Designing a nanobody against a bacterial DUF4258 protein

The target is a bacterial protein containing a DUF4258 domain, and the sequence used here may be just one domain of it.

Target sequence: MSNAAKKLSKQVLRSSGRTAANNLAEQLFMKQVKSNPLSGAKHLKNIIMNDSRWLASKGWIKMEQTKILKNGSKVVIHFVYNTITRKTADFKFK

Starting nanobody (VHH) sequence: QVQLQESGGGLEQPGGSLRLSCATSGVTRPPFDQGWYRQAPGKQRELVATFTGRRRAGYADFVEGRFTISRDNAKNTVYLQMNGLRPEDTAVYYCHALDIYDIDGRFREYWGQGTQVTVSS

This is the structural model for those sequences.
């Protein structure tokens, strides 16, 4: 592989977004989402599923949970859901 | 409002067969995903079979080719044909649907009340 192709391959495989919570509100919301991810989640239909771990051909779709905090700020969590295996993975703040 | 009603459970001998039915009401088209889960006493609920729209069946490894999920679109009914039953298949079987509510684009989960399957040892 050329250096450019290797760099692009790494970029394709890297998750976008962060996994660490910045505050207690985010920490609690992530815990809630992981315990009950699908209820109320939005399917992000316009997302291209080109990460080799989460290919659409393997049943993966991108999902979103959103919470509006008391101060009006918004916490967004993305994850992937497999419609064949019913597994969830790759939970991240956006 | 979407509602799910299971039927077809009962008592069987090892090696026997049962056909579970899940009638879905309150929809104009099949839910986004449908499937069957089971829960034995003292165990967590686990996926048995899934049916994505009208296209693709998926099965848990323990099914080992013994169960078949299918759908009758005219009746809005999903079936689980269970052959080669074993005592380990004894559980409450639940129908599950995941559907999208068009106005807000969010998924809604629906569960049936469950139907008991008992396979004698």
């Amino acid at each position: 592989m050329s250096n450019a192709a290797k760099k692009l391959s790494k970029q394709v495989l890297r998750s976008s977004g962060r996994t660490a919570a910045n505050n207690l509100a985010e920490q609690l919301f992530m815990k809630q989402v992981k315990s009950n991810p699908l209820s109320g989640a939005k399917h992000l239909k316009n997302i291209i599923m080109n990460d080799s771990r989460w290919l659409a051909s393997k049943g993966w779709i991108k999902m979103e949970q959103t919470k509006i905090l008391k101060n009006g700020s918004k916490v967004v969590i993305h994850f992937v859901y497999n419609t064949i295996t019913r597994k969830t993975a790759d939970f991240k703040f956006k | 409002q979407v509602q799910l009603q299971e039927s077809g459970g009962g008592l069987e001998q090892p090696g026997g067969s049962l056909r579970l039915s899940c009638a879905t009401s309150g929809v104009t088209r099949p839910p986004f995903d449908q499937g069957w889960y089971r829960q034995a006493p003292g165990k967590q609920r686990e996926l048995v079979a899934t049916f994505t729209g009208r296209r693709r069946a998926g099965y848990a490894d323990f099914v080992e080719g013994r169960f078949t999920i299918s759908r009758d679109n005219a009746k809005n009914t999903v079936y689980l044909q269970m052959n080669g039953l074993r005592p380990e298949d004894t559980a409450v079987y639940y129908c599950h649907a995941l559907d999208i509510y068009d106005i807000d684009g969010r998924f809604r989960e629906y569960w049936g009340q469950g139907t008991q399957v008992t396979v004698s040892s």

The site spans strands and loops of the target. Strand residues include Gly40 to His43, Ile61, Met63, Tyr81 and Arg86, while loops supply Leu38, Ala56 and Thr83 to Thr85. Numbering runs sequentially along each chain and follows no antibody scheme.

All structures here are models, so every effect on binding is a prediction, not a measurement. Each step makes one or more swaps in the current lead, the best nanobody so far, and is compared with it.

1. What does R56F do in the nanobody's second binding loop, CDR2? It underperforms in silico. Neither the starting design nor this variant settles into a reliable pose, so no contacts can explain why an aromatic ring fares worse than arginine. The starting design remains the current lead.

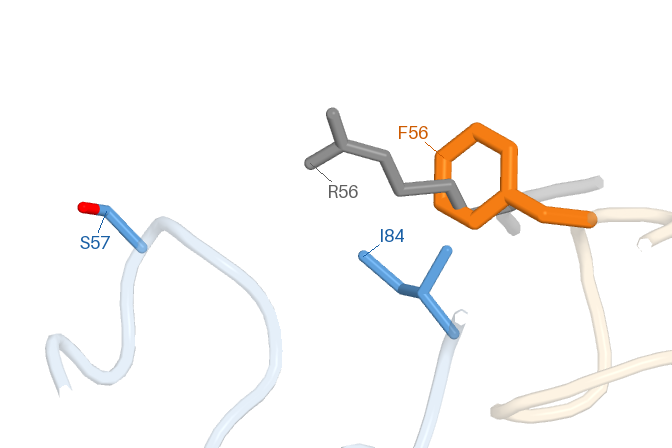
R56F beside target Ser57 and Ile84, with the old side chain in gray, the new one in orange and target residues in blue. Only one of the repeated predictions is pictured each time, with dashes for its possible hydrogen bonds; the discussion ignores those that don't recur across predictions.

2. How does T52N+G105L, pairing CDR2 and CDR3 swaps, fare? Computed binding goes up, and both swaps are kept. A reliable pose now appears, in which Asn52 hydrogen-bonds to and rests against target Thr83, while Leu105 only grazes target Ala41, Lys42 and His43. The asparagine's amide suits a hydroxyl-bearing partner, but neither swap can claim the gain alone.

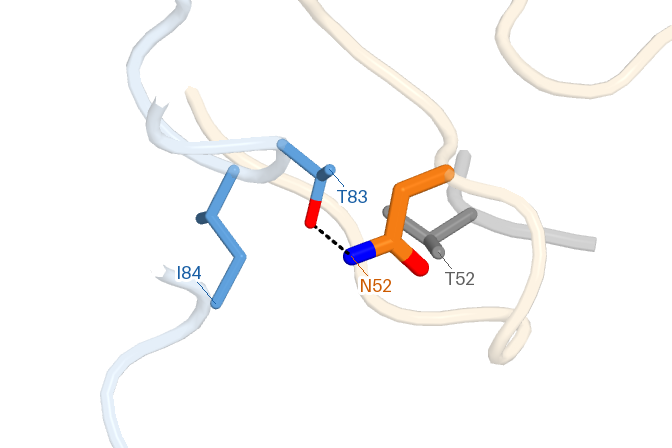
T52N with target Thr83 and Ile84.

3. What follows from L105Q at that same CDR3 position? The swap is computed to be favorable and joins the current lead. Leu105 brushed target Ala41, Lys42 and His43, and Gln105 just as lightly brushes Ala41, Lys42 and Lys45. With no firm new contact, the explanation is tentative: a polar amide may suit this lysine-rich edge better than a greasy side chain.

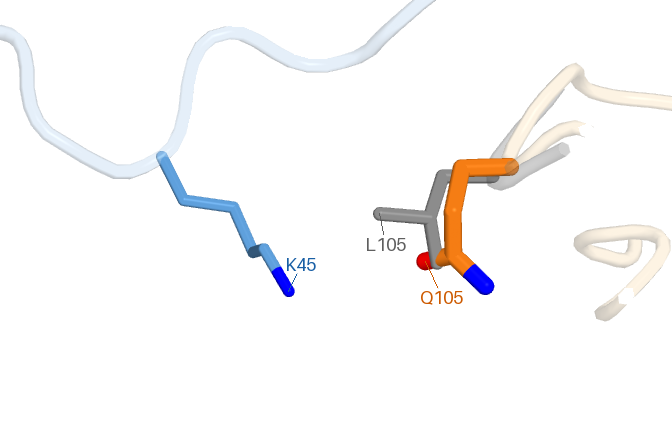
L105Q with target Lys45.

4. What happens when R56D reverses a charge in CDR2? It is predicted to improve binding and is carried forward. Arg56 lay against target Ile84 and hydrogen-bonded to the backbone of target Ser57. Asp56 keeps only the Ile84 contact, but the nanobody's Arg54 gains a hydrogen bond to the backbone of target Ala56. A short acidic side chain may let the loop settle better against this basic target.

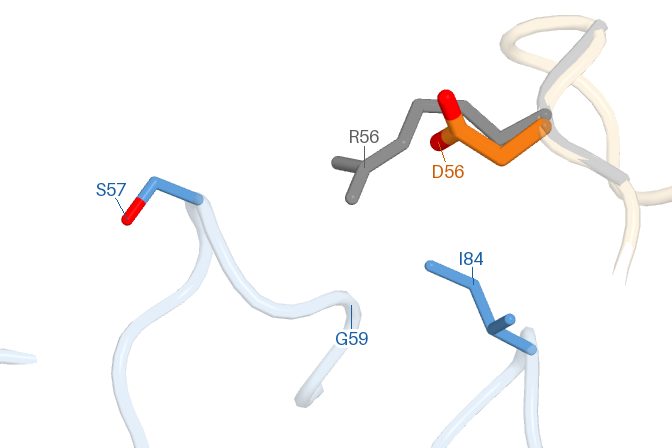
R56D with target Ser57, Gly59 and Ile84.

5. How does the design respond to D33V in CDR1? Computed binding goes down sharply. Asp33 hydrogen-bonds to target Tyr81 and sits against Thr83, whereas the valine variant has no dependable pose. Valine's side chain cannot accept a hydrogen bond, which suggests that this polar link helps position the nanobody.

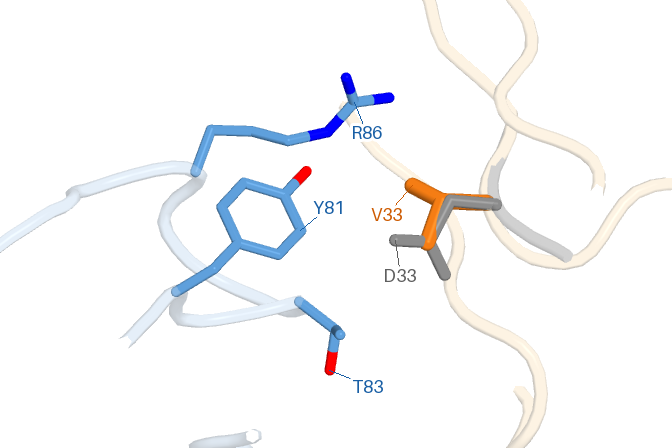
D33V with target Tyr81, Thr83 and Arg86.

6. What comes of N52D+R54S+F107P, across CDR2 and CDR3? The trio is computed to be highly unfavorable, and the pose becomes uncertain. In the current lead, Asn52 bonds to target Thr83 and Arg54 to the backbone of target Ala56. Phe107 forms backbone-to-backbone hydrogen bonds with target Gly40 and Ala41 and nestles against Ala41, His43 and Met63. Proline lacks the backbone NH often used in such pairing, making it a plausible culprit, though the three effects cannot be separated.

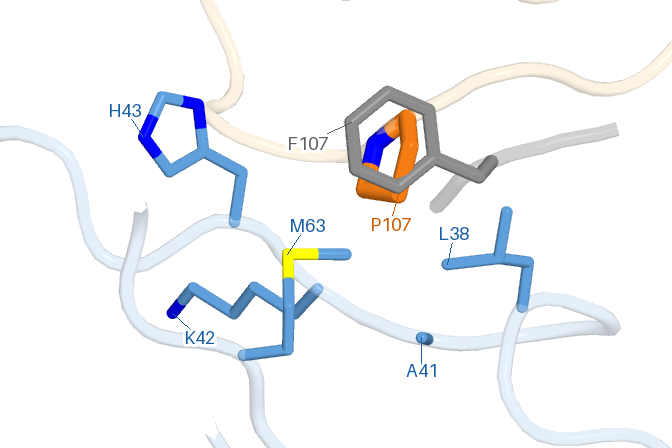
F107P with target Leu38, Ala41, Lys42, His43 and Met63.

7. Arg106 lies in CDR3, so what does R106I change? It is predicted to impair binding. Ile106 still lies against target Gly40 and Lys42 and removes a positive charge near that lysine, but it loses the arginine's hydrogen bond to the Gly40 backbone. The nanobody's Ile100 and Gln105 gain contacts with target His43, while CDR1 loses contacts with target Ile61, Thr83 and Arg86. Those losses apparently outweigh the gains and any relief of repulsion.

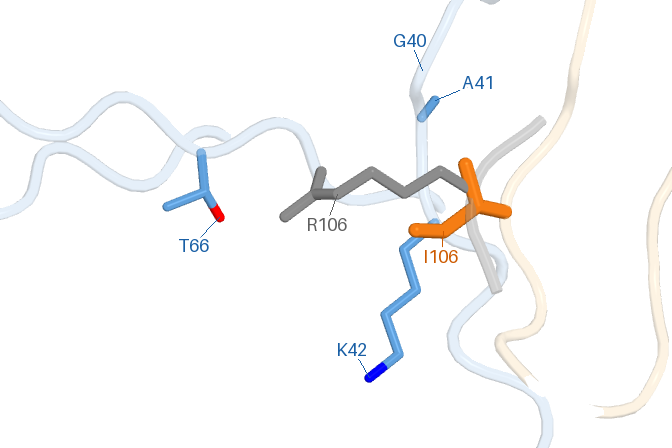
R106I with target Gly40, Ala41, Lys42 and Thr66.

8. What is the effect of T50L in CDR2? The variant underperforms in silico by a wide margin. Thr50 hydrogen-bonds to the backbone of target Ile84 and fits against Ile84 and Arg86, but with leucine no trustworthy pose emerges. The larger side chain has no hydroxyl and may crowd a snug polar spot.

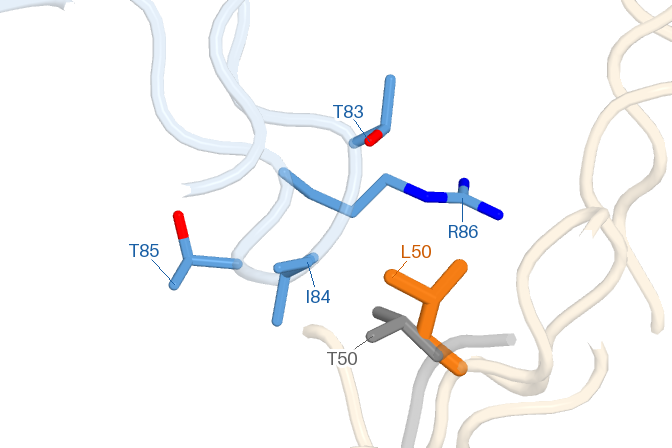
T50L with target Thr83, Ile84, Thr85 and Arg86.

9. How do two hydrophobic CDR2 swaps, R54I+A57F, turn out? Computed binding falls steeply, and the model cannot place the variant with confidence. Isoleucine cannot reproduce the Arg54 side chain's hydrogen bonding, which reaches the backbone of target Ala56. Phenylalanine adds bulk where Ala57 only skimmed target Ile84. Either change could be responsible.

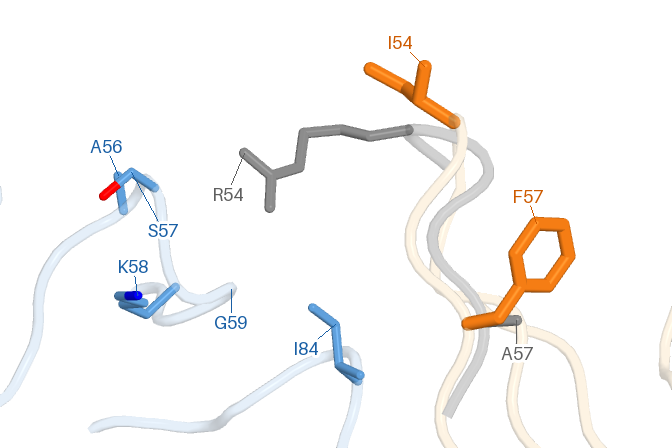
R54I+A57F laid onto the earlier design's pose, with target Ala56, Ser57, Lys58, Gly59 and Ile84.

10. What does D33V+Q34A do to CDR1? It is predicted to impair binding severely. With no reliable pose, neither Asp33's bond to target Tyr81 nor the bond from Gln34's backbone to target Arg86 is seen. D33V did the same by itself in step 5, so this says little about alanine at position 34.

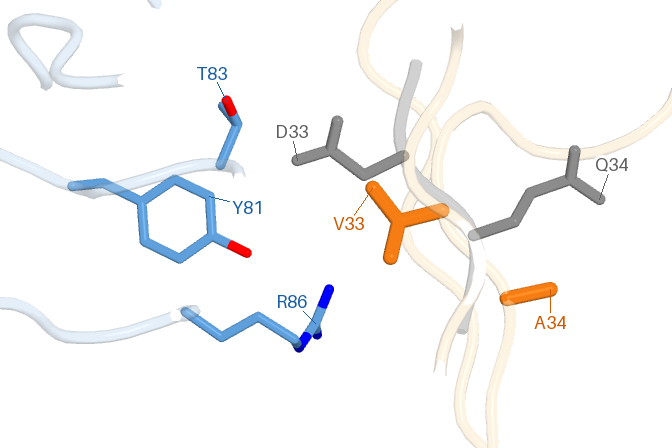
D33V+Q34A with target Tyr81, Thr83 and Arg86.

11. What if F32V+F107Y changes a phenylalanine in both CDR1 and CDR3? The pair is computed to be strongly unfavorable and leaves the pose unresolved. Phe32 normally leans on target Ile61, and Phe107 on target Ala41, His43 and Met63. Shrinking one side chain and adding a hydroxyl to the other could disturb both contacts, but this step cannot divide the blame.

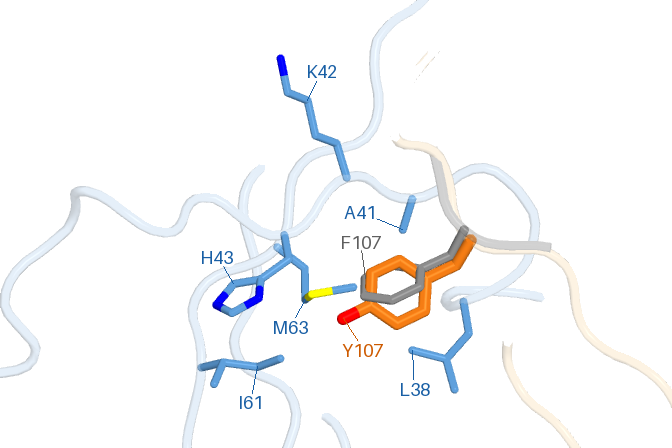
F107Y with target Leu38, Ala41, Lys42, His43, Ile61 and Met63.

12. How does Q34M fare in CDR1? Computed binding drops a long way. Met34 makes the same backbone hydrogen bond to target Arg86 as Gln34, so the contacts do not explain the drop. Glutamine's side chain may help shape the nanobody itself.

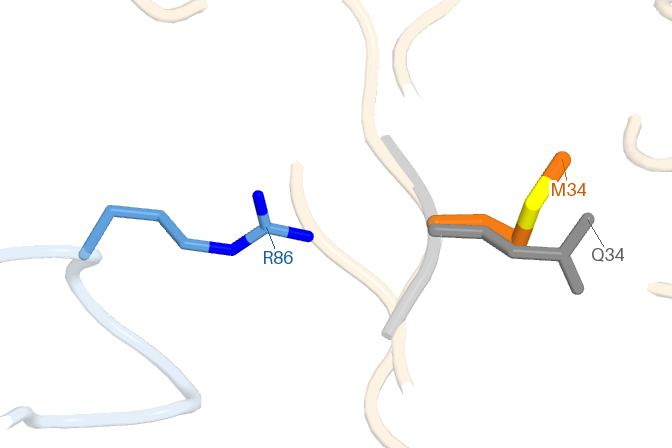
Q34M with target Arg86.

13. What does F107Y do on its own? It underperforms heavily in silico. Tyr107 retains the backbone pairing with target Gly40 and Ala41 and still presses on His43 and Met63, but no longer packs against Ala41. The nanobody's Phe32 picks up a contact with target Thr83. These shifts look modest for so large a penalty, which may mean the ring's niche has little room for a hydroxyl.

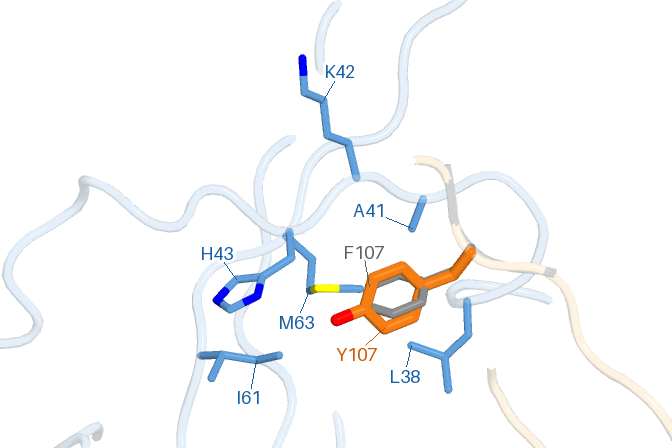
F107Y with target Leu38, Ala41, Lys42, His43, Ile61 and Met63.

14. Where does F32L in CDR1 leave the design? It is predicted to impair binding greatly. Phe32 rests on target Ile61, while the leucine variant finds no convincing pose. Leucine is hydrophobic too, so the ring's size or flat shape probably matters.

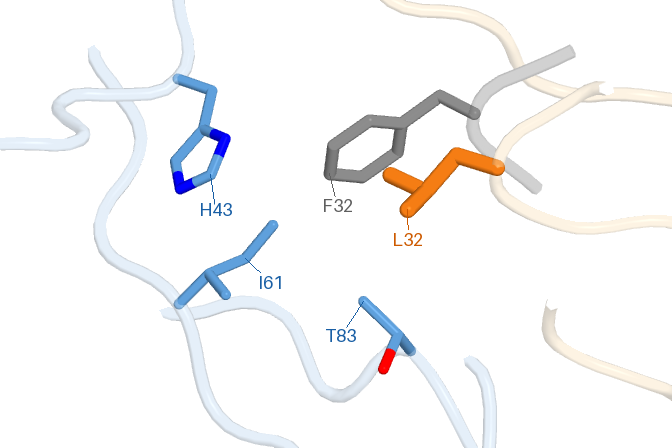
F32L with target His43, Ile61 and Thr83.

15. What results from T50R+D56L+L98F in CDR2 and CDR3? Computed binding goes far down, with no dependable pose. Thr50 and Asp56 both met target Ile84, and Leu98 lay against target Leu38 and Tyr81. All three replacements add bulk, and Arg50 would bring a positive charge near target Arg86. Crowding or repulsion is plausible, but no single swap is isolated.

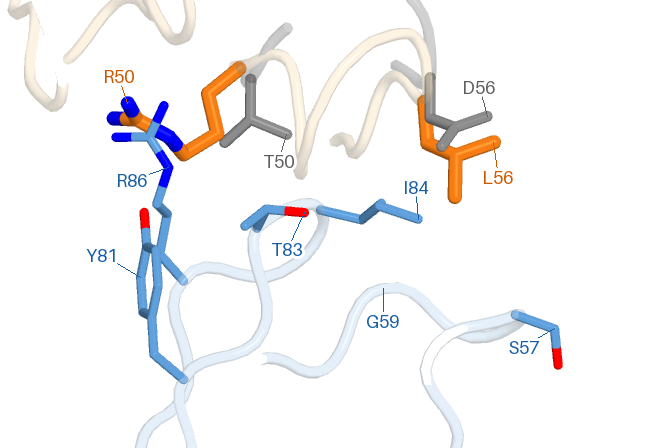
T50R+D56L laid onto the earlier design's pose, with target Ser57, Gly59, Tyr81, Thr83, Ile84 and Arg86.

16. How does G35D+D104T+F107W, spanning CDR1 and CDR3, compare? It is computed to be very unfavorable, and its placement is uncertain. Gly35 only brushed target Arg86, as Asp104 did target Lys42. Tryptophan may overfill Phe107's niche by target His43 and Met63, though a new side chain at position 35 could also be disruptive.

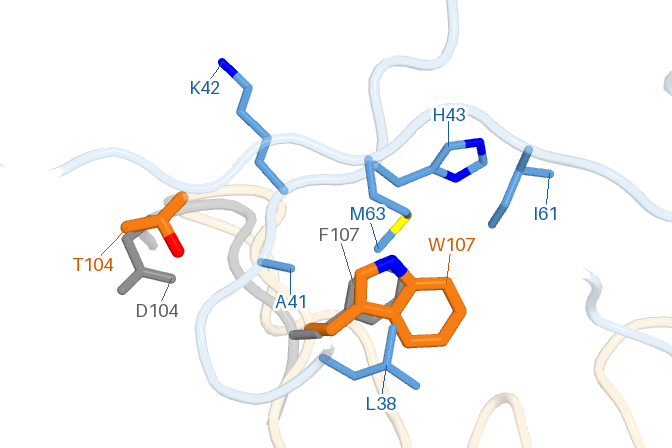
F107W+D104T with target Leu38, Ala41, Lys42, His43, Ile61 and Met63.

17. What happens with T50H in CDR2? The swap badly underperforms in silico. His50 keeps the hydrogen bond to the target's Ile84 backbone and the contact with Arg86, but stops packing against Ile84. The nanobody's Asp33 leaves target Tyr81 and Thr83 for a salt bridge with Arg86, Phe32 moves from target Ile61 to Thr83, and Gln105 gains a backbone bond with target His43. Together with step 8, this suggests that position 50 needs a small side chain, and that a new salt bridge need not repay a displaced CDR1.

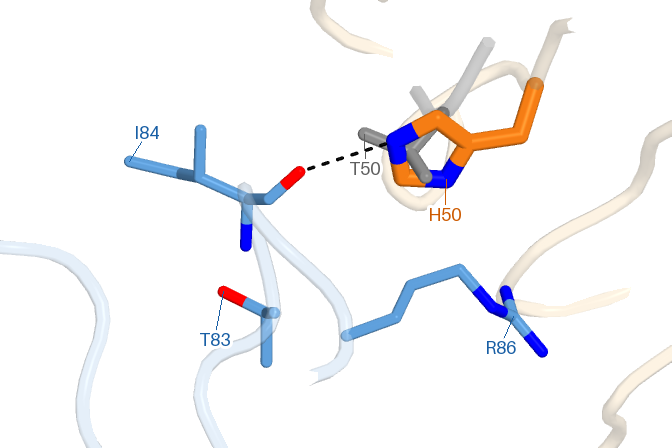
T50H with target Thr83, Ile84 and Arg86.

18. What does the CDR3 charge reversal R108E bring? It is predicted to impair binding substantially. Arg108 only grazed target Gly40, and Glu108 makes no lasting target contact. The nanobody's Arg106 stops packing on Gly40, while Gln105 gains contacts with target His43 and Lys45. An altered CDR3 shape is possible, but these changes do not clearly account for the size of the loss.

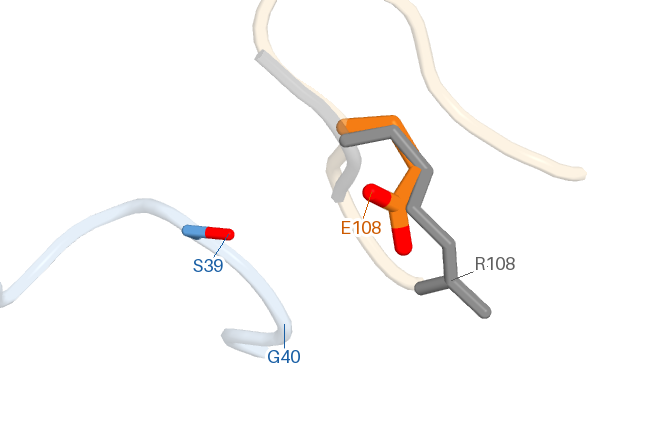
R108E with target Ser39 and Gly40.

19. How does G53Y+Y101D+D104T, in CDR2 and CDR3, perform? It outperforms the current lead in silico, and all three swaps are kept. Gly53 had no steady target contact, whereas Tyr53 rests against target Thr83. Position 101 stays free of steady contact, and Thr104 gives up aspartate's faint touch on target Lys42. The added ring is the most visible explanation, but the swaps share the credit.

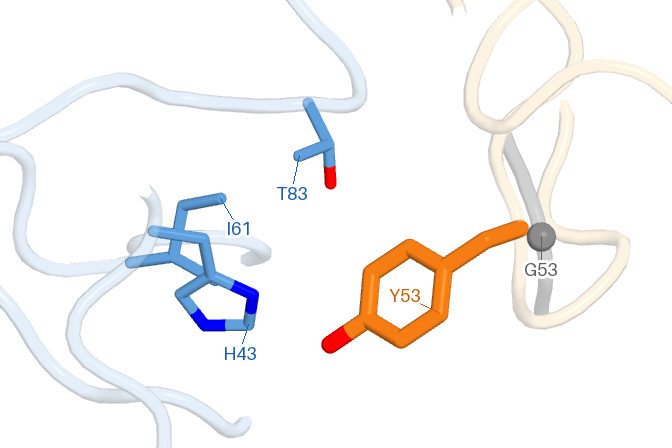
G53Y with target His43, Ile61 and Thr83.

The design from step 19 is the best overall. It carries T52N+G53Y+R56D+Y101D+D104T+G105Q, far outperforms the start in silico and has a confidently predicted interface.

Final sequence: QVQLQESGGGLEQPGGSLRLSCATSGVTRPPFDQGWYRQAPGKQRELVATFNYRRDAGYADFVEGRFTISRDNAKNTVYLQMNGLRPEDTAVYYCHALDIDDITQRFREYWGQGTQVTVSS

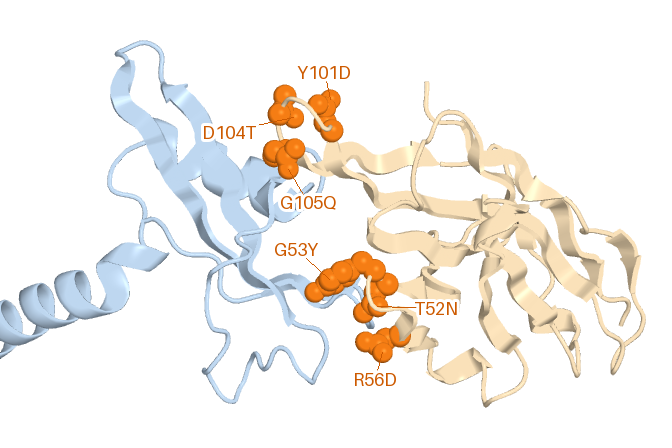
The final complex, with the target in pale blue, the nanobody in pale orange and side chains that differ from the start as orange spheres.

The predictions favor a binder that grips the target from Tyr81 to Arg86 with closely fitted, largely polar side chains. The nanobody's Asp33 bonds to Tyr81, Asn52 and Tyr53 meet Thr83, and a small Thr50 and an acidic Asp56 sit against Ile84. Target Arg86 takes hydrogen bonds from the Gln34 backbone, framework Tyr37 and CDR3 His96, with framework Leu47 packed alongside.

They also favor well-matched hydrophobic contacts: Phe32 on target Ile61, Leu98 on target Leu38 and Tyr81, and Phe107 on target Ala41, His43 and Met63. CDR3 should keep its backbone pairing with target Gly40 and Ala41 and the Arg106 bond to Gly40, with glutamine preferred to leucine at position 105.

The models argue against bulk at nanobody position 50, hydrophobic replacements for Asp33, Gln34 or Arg106, a smaller side chain at 32, an added hydroxyl at 107 and a charge reversal at 108. Even a conservative swap, or one that adds contacts, can lower predicted binding at this site.